An aspartate stands out on a strand of the target, a bacterial PqqD family protein, with an acidic loop on one side and a hydrophobic patch on the other. A helical minibinder of 90 residues faces this site. All structures and binding outcomes here are computed, and none has been measured.

Target sequence: MPILRLAEHAVFDDTDDAGVILDNRQGVYLSLNGVATVMLRAALRHETLDELIAELQGRIDAPETTLRAGYAKLVSQLGDQALLAGAEERR

Starting binder: QTPEEVIELLKPFPGIRDEFKKLVKEFRGNLGNVPALKDVKVRFYQLISVASDAKHAEGDIENIQILSAAIEMIQYLIGEIIRLIREAEQ

A model of the two together, with the target as the first chain:
Amino acid sequence: MPILRLAEHAVFDDTDDAGVILDNRQGVYLSLNGVATVMLRAALRHETLDELIAELQGRIDAPETTLRAGYAKLVSQLGDQALLAGAEERR
Amino acid sequence: QTPEEVIELLKPFPGIRDEFKKLVKEFRGNLGNVPALKDVKVRFYQLISVASDAKHAEGDIENIQILSAAIEMIQYLIGEIIRLIREAEQ
Repeated sequence: MPILRLAEHAVFDDTDDAGVILDNRQGVYLSLNGVATVMLRAALRHETLDELIAELQGRIDAPETTLRAGYAKLVSQLGDQALLAGAEERR
Repeated sequence: QTPEEVIELLKPFPGIRDEFKKLVKEFRGNLGNVPALKDVKVRFYQLISVASDAKHAEGDIENIQILSAAIEMIQYLIGEIIRLIREAEQ
């Protein structure tokens, strides 16, 4: 089970370098910058934060603490917009 | 619901209607053309943003329902475009 899972109504469009999350419930979309796209793509594949950070260190020239903070921010932003799995259950 | 039915519903919103109709035609004419599909996809994202803004400013329940139907169809078509691009890039 990946460390991050999107809600069923969220579609991750990673067909370009800058990713997009389409919110099929609200009928809107969220644009991601290149770093957020790399982070999200990796987070959907890895089961642990350590595995995720290891991949990000190979792709992004930034301190580990910066990568961890960036991931926490991504999770917070997605959670605030109800784009993470489990948002449906809290209803 | 079909793109043609949505085009008919969109009569009160001619700007959205005309762009939606054009994009459906371009989508259908370019099913094997990845660069064209990527262009159509970007324009559908732009159109869904326009339709969403119009919906949030709208006070008429029938017009809100029309814009909601258009948004749902655009979402579906974007999903189809993503699928086609992914298949082509395997």

Each candidate makes one replacement in the current lead, the best design so far, and is compared with it. The starting binder is the first lead.

What does K41M do in the binder's third helix?

Prediction: Predicted affinity decreases sharply. Lysine forms a salt bridge with target D13 and a hydrogen bond to target T15. Methionine has similar reach but no charge, which probably explains why the candidate cannot be placed reliably on the target.

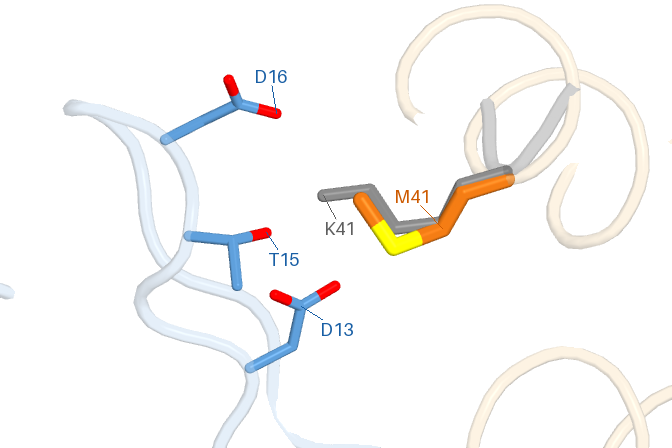
K41M laid onto the lead's pose, with the old side chain gray, the new one orange and target D13, T15 and D16 blue. Throughout, dashed lines are the polar contacts of just the one model drawn; a bond that most other predictions lack is treated as absent in the text.

How does I71H fare in the fourth helix?

Prediction: It underperforms in silico. Isoleucine only grazes target G27, and with histidine the binding mode becomes uncertain. A polar ring may suit this edge less well, though so faint a contact explains little.

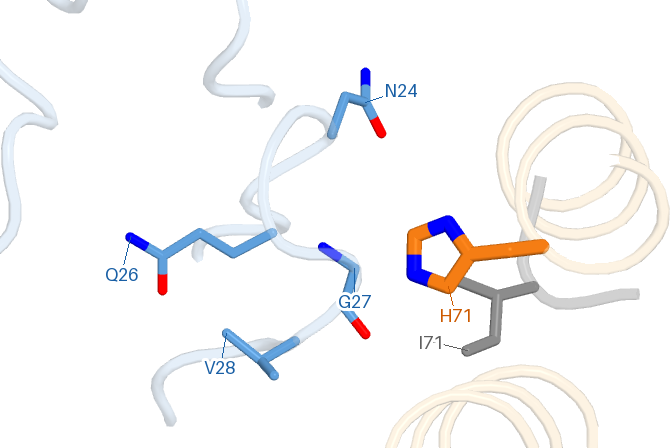
I71H with target N24, Q26, G27 and V28.

What about K38N, in the third helix?

Prediction: This candidate is expected to be a much weaker binder. Lysine brushes target T15 and D16, while the asparagine variant has no dependable placement. A long, positive side chain may matter near the acidic loop even without close packing.

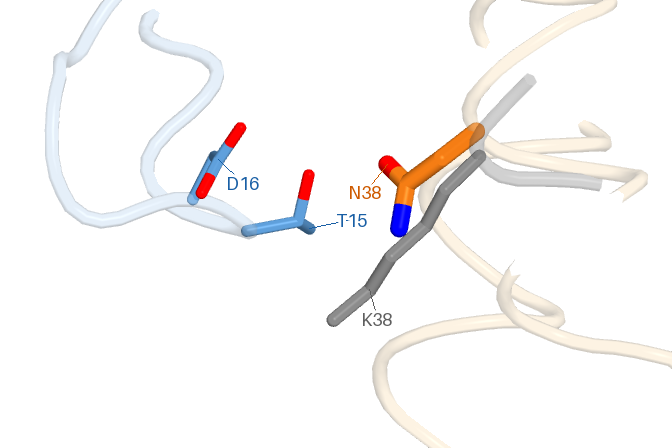
K38N with target T15 and D16.

How does K41T compare with the current lead?

Prediction: Its predicted affinity is far lower, and no convincing complex emerges. Threonine can form hydrogen bonds, but it is short and neutral and cannot reproduce the salt bridge to target D13.

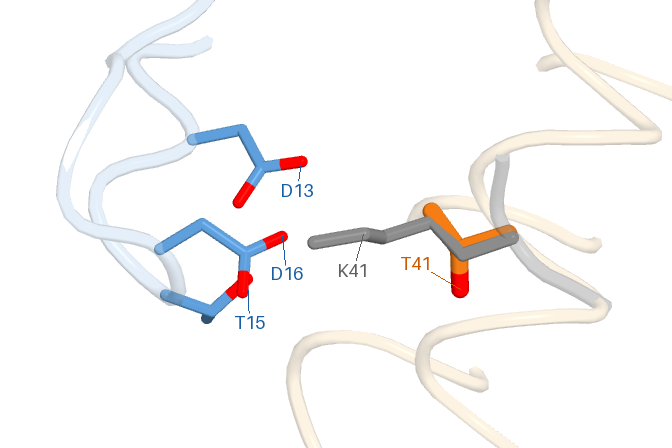
K41T overlaid on the lead's pose, with target D13, T15 and D16.

What follows from S52N, further along the third helix?

Prediction: It is expected to hurt badly. Serine lightly meets target G27 and V28, and asparagine leaves the docking in doubt. There may be too little room against this strand for the larger amide.

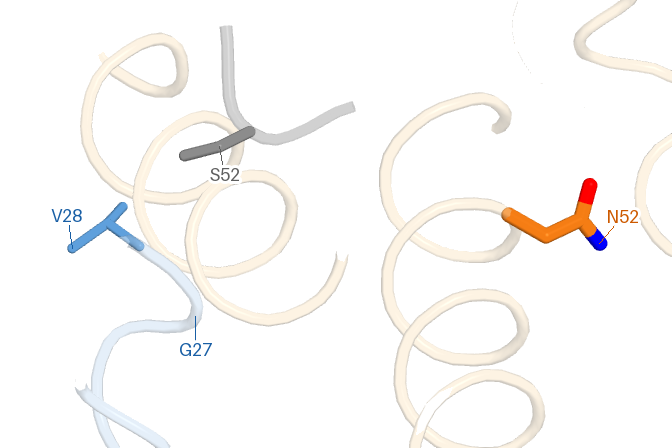
S52N overlaid on the lead's pose, with target G27 and V28.

What is the effect of Y45E, in the middle of that helix?

Prediction: It underperforms in silico by a wide margin. Tyrosine hydrogen-bonds to target D13 and rests against target V20 and Y29. The glutamate variant finds no clear fit, plausibly because it removes the ring and brings negative charge toward an aspartate.

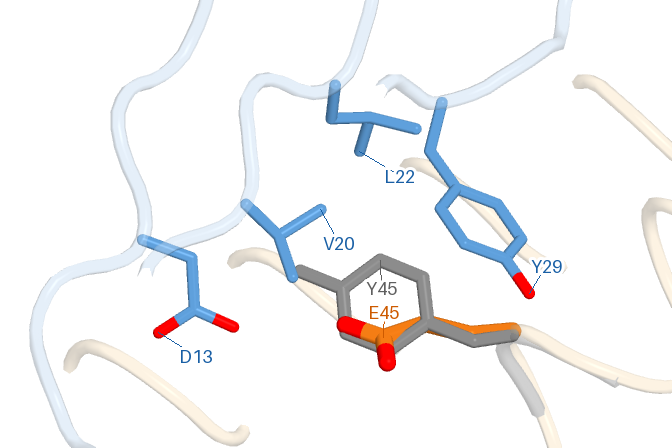
Y45E overlaid on the lead's pose, with target D13, V20, L22 and Y29.

Where does I82N, in the fourth helix, rank?

Prediction: Predicted affinity is much lower. Isoleucine lies against target D13, and with asparagine the arrangement of the chains is unresolved. The nonpolar side chain may shelter the aspartate's bonds to the binder from water.

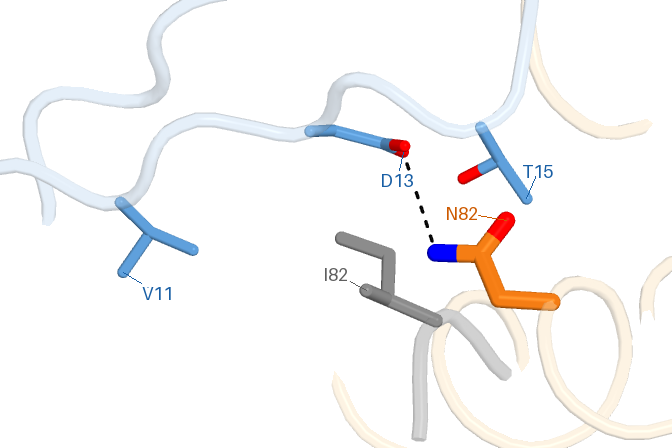
I82N with target V11, D13 and T15.

And K41N?

Prediction: It is expected to be a far weaker binder, with no trustworthy pose. Methionine, threonine and asparagine differ in shape and polarity but are all neutral, which points to the charge pairing with target D13 as lysine's key contribution.

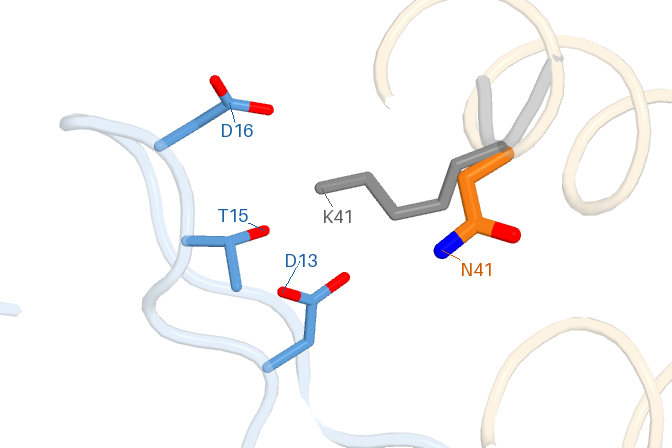
K41N overlaid on the lead's pose, with target D13, T15 and D16.

What does I48L do in the third helix?

Prediction: Predicted affinity increases greatly, and this candidate becomes the current lead. Isoleucine leans on target Y29, whereas leucine settles against target G27 and V28. Binder Q75 also gains a hydrogen bond to target N24. Moving the branch one carbon outward seems to let the helices seat better.

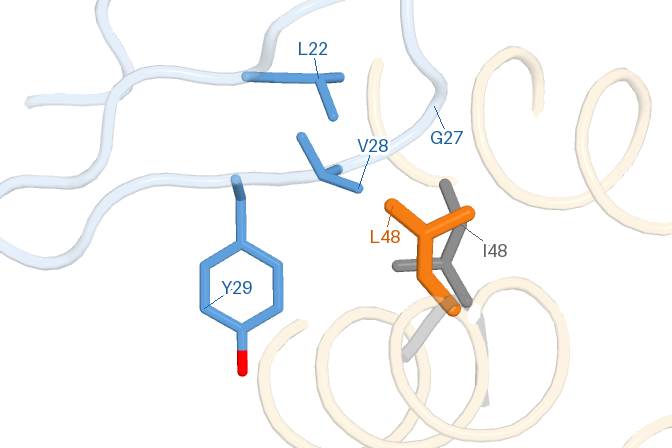
I48L with target L22, G27, V28 and Y29.

How does I78M fare in the fourth helix?

Prediction: It is expected to hurt. Both side chains contact target L22, but binder Q75 loses its hydrogen bond to the backbone of target N24. The longer, more flexible methionine may shift the helix.

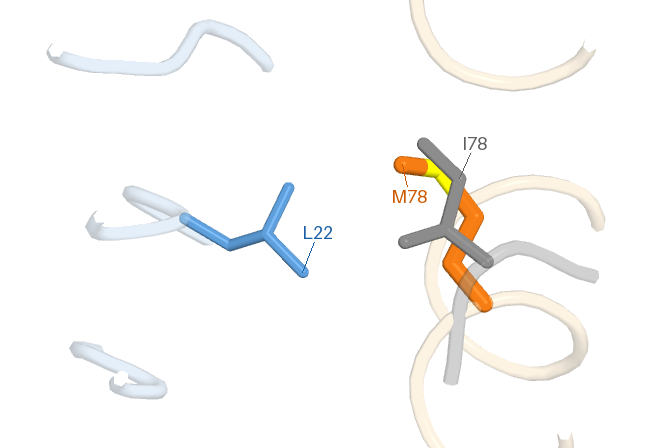
I78M with target L22.

What about I78F at the same position?

Prediction: Predicted affinity decreases steeply. Isoleucine's fit against target L22 gives way to an ill-defined complex. Since methionine and phenylalanine are both hydrophobic, shape appears to matter here, and a rigid ring is probably too bulky.

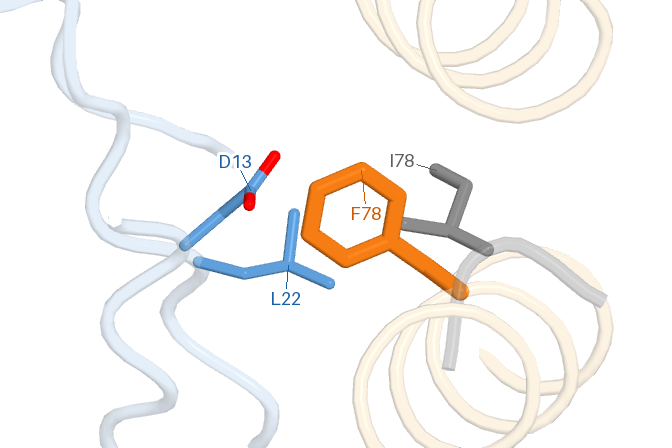
I78F with target D13 and L22.

How does Y45W compare?

Prediction: It is expected to be a much weaker binder. In the current lead, tyrosine spans target V20, L22 and Y29 while bonding to target D13. Tryptophan yields no reliable placement, suggesting that an aromatic ring also needs tyrosine's size or hydroxyl.

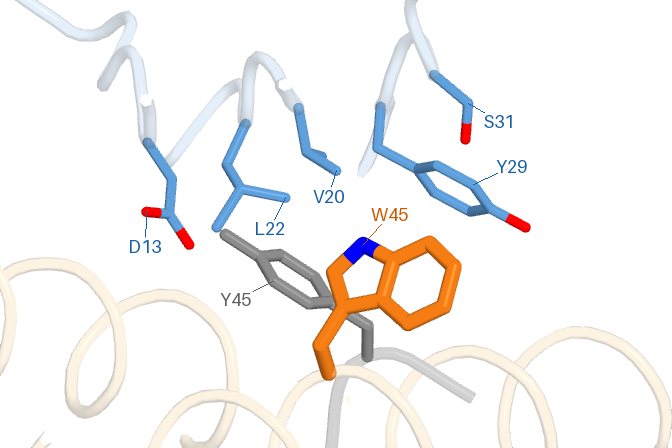
Y45W with target D13, V20, L22 and Y29.

What happens with G79Q, in the fourth helix?

Prediction: It outperforms the current lead in silico and takes its place, carrying I48L along. Glycine has no lasting contact, while glutamine reaches target V11 and L22 and hydrogen-bonds to target N24. Binder Q75 gives up a hydrogen bond to that asparagine, but filling the gap apparently outweighs the loss.

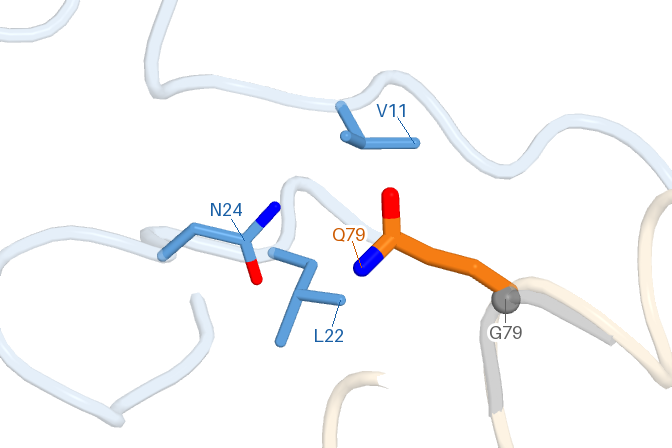
G79Q with target V11, L22 and N24.

Where does L48Y rank?

Prediction: Its predicted affinity is far lower. Tyrosine keeps leucine's contacts with target G27 and V28, adds target L22 and Y29, and hydrogen-bonds to the backbone of target D23 and V28. These contacts do not explain the result, though accommodating the ring may cause strain.

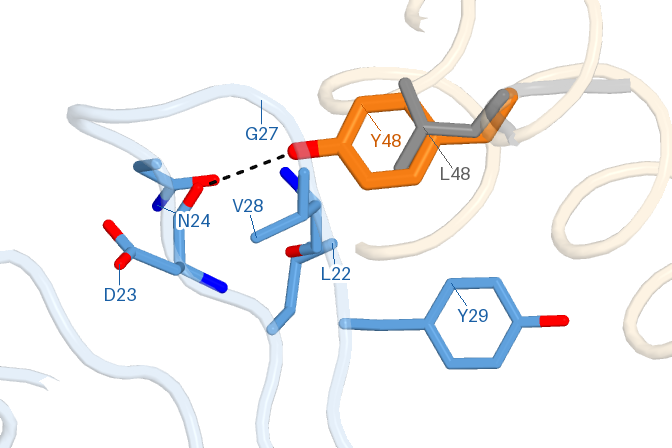
L48Y with target L22, D23, G27, V28 and Y29.

What is the effect of Q79F?

Prediction: It is expected to hurt substantially. Phenylalanine touches target V11, L22 and N24 but cannot make glutamine's hydrogen bond. Binder Q75 trades packing against target N24 for a hydrogen bond to it, and binder L48 loses contact with target V28. The ring may disturb how both helices sit.

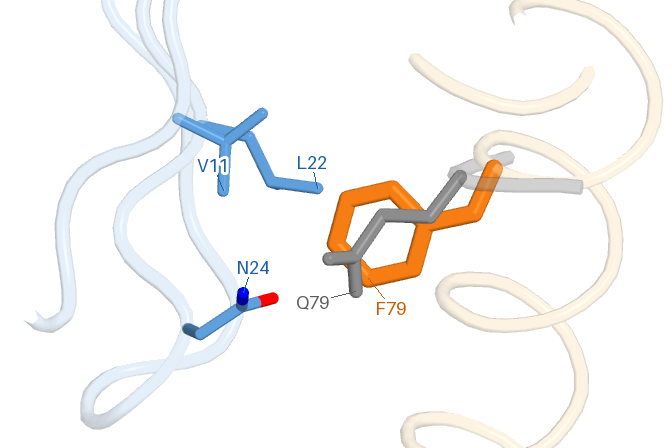
Q79F with target V11, L22 and N24.

What does R86P do near the end of the fourth helix?

Prediction: Predicted affinity decreases. Arginine makes a salt bridge with target D14 and a hydrogen bond to the backbone of target F12, and proline keeps neither. Binder E87 also comes close to target D14, probably adding repulsion.

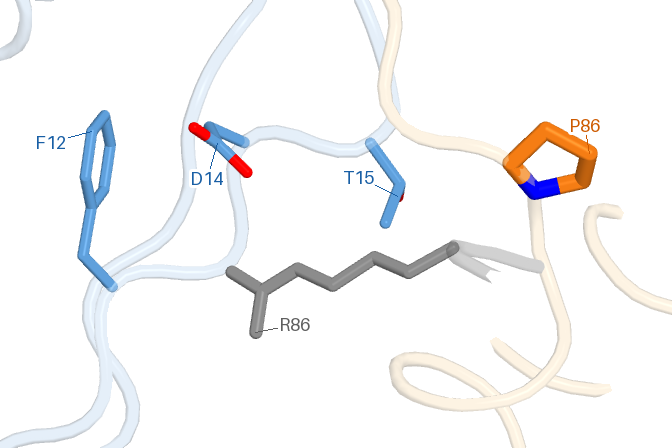
R86P with target F12, D14 and T15.

How does E62V fare, early in the same helix?

Prediction: It underperforms heavily in silico. Glutamate has no consistent contact with the target, yet valine makes the pose uncertain. The contacts offer no explanation, although an effect on the binder's own fold is possible.

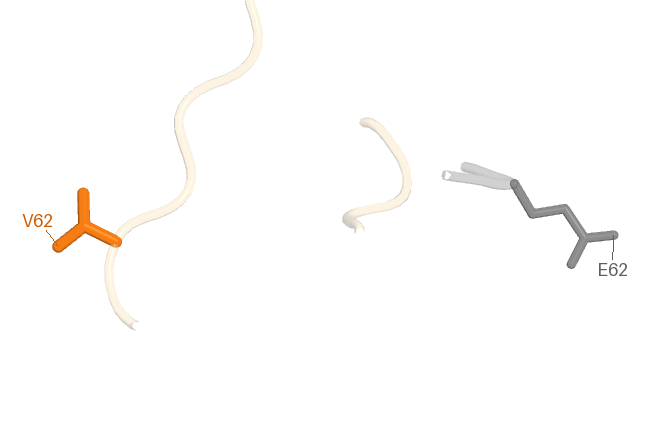
E62V overlaid on the lead's pose, with no target residue near enough to draw.

Which design ranks highest overall?

The candidate carrying I48L and G79Q does. It is expected to be a much stronger binder than the start, and its interface is modelled with confidence.

Final binder: QTPEEVIELLKPFPGIRDEFKKLVKEFRGNLGNVPALKDVKVRFYQLLSVASDAKHAEGDIENIQILSAAIEMIQYLIQEIIRLIREAEQ

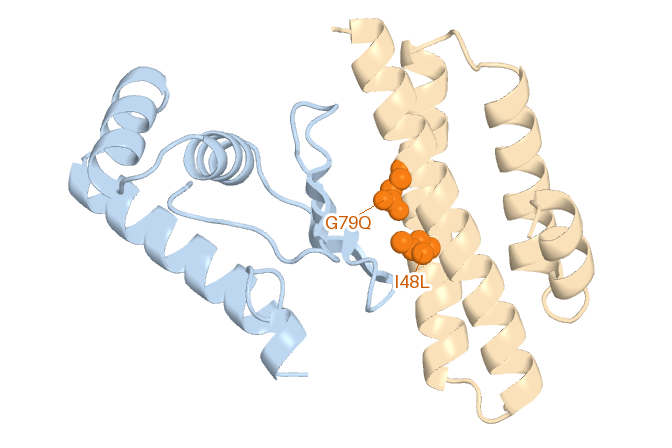
The final complex, with the target pale blue, the binder pale orange and binder L48 and Q79 as orange spheres.

What does this target want from a binder?

Along the acidic stretch, the predictions favor long, positive binder side chains: K41 at target D13, R86 at target D14, and K38 at the backbone of target T15. They also favor nonpolar binder I82 beside target D13, and binder Y45 to link that aspartate to the hydrophobic patch.

Across the strands, they favor leucine at binder position 48 against target G27 and V28, isoleucine at 78 against target L22, and glutamine at 79, which combines packing with a hydrogen bond to target N24. Binder Q75 holds the backbone of that same target residue.

The predictions argue against removing those positive charges, placing an acid or tryptophan at binder position 45, or putting aromatic rings at 48, 78 or 79. They also favor keeping binder S52, E62 and I71, since even residues with little or no target contact can be costly to replace.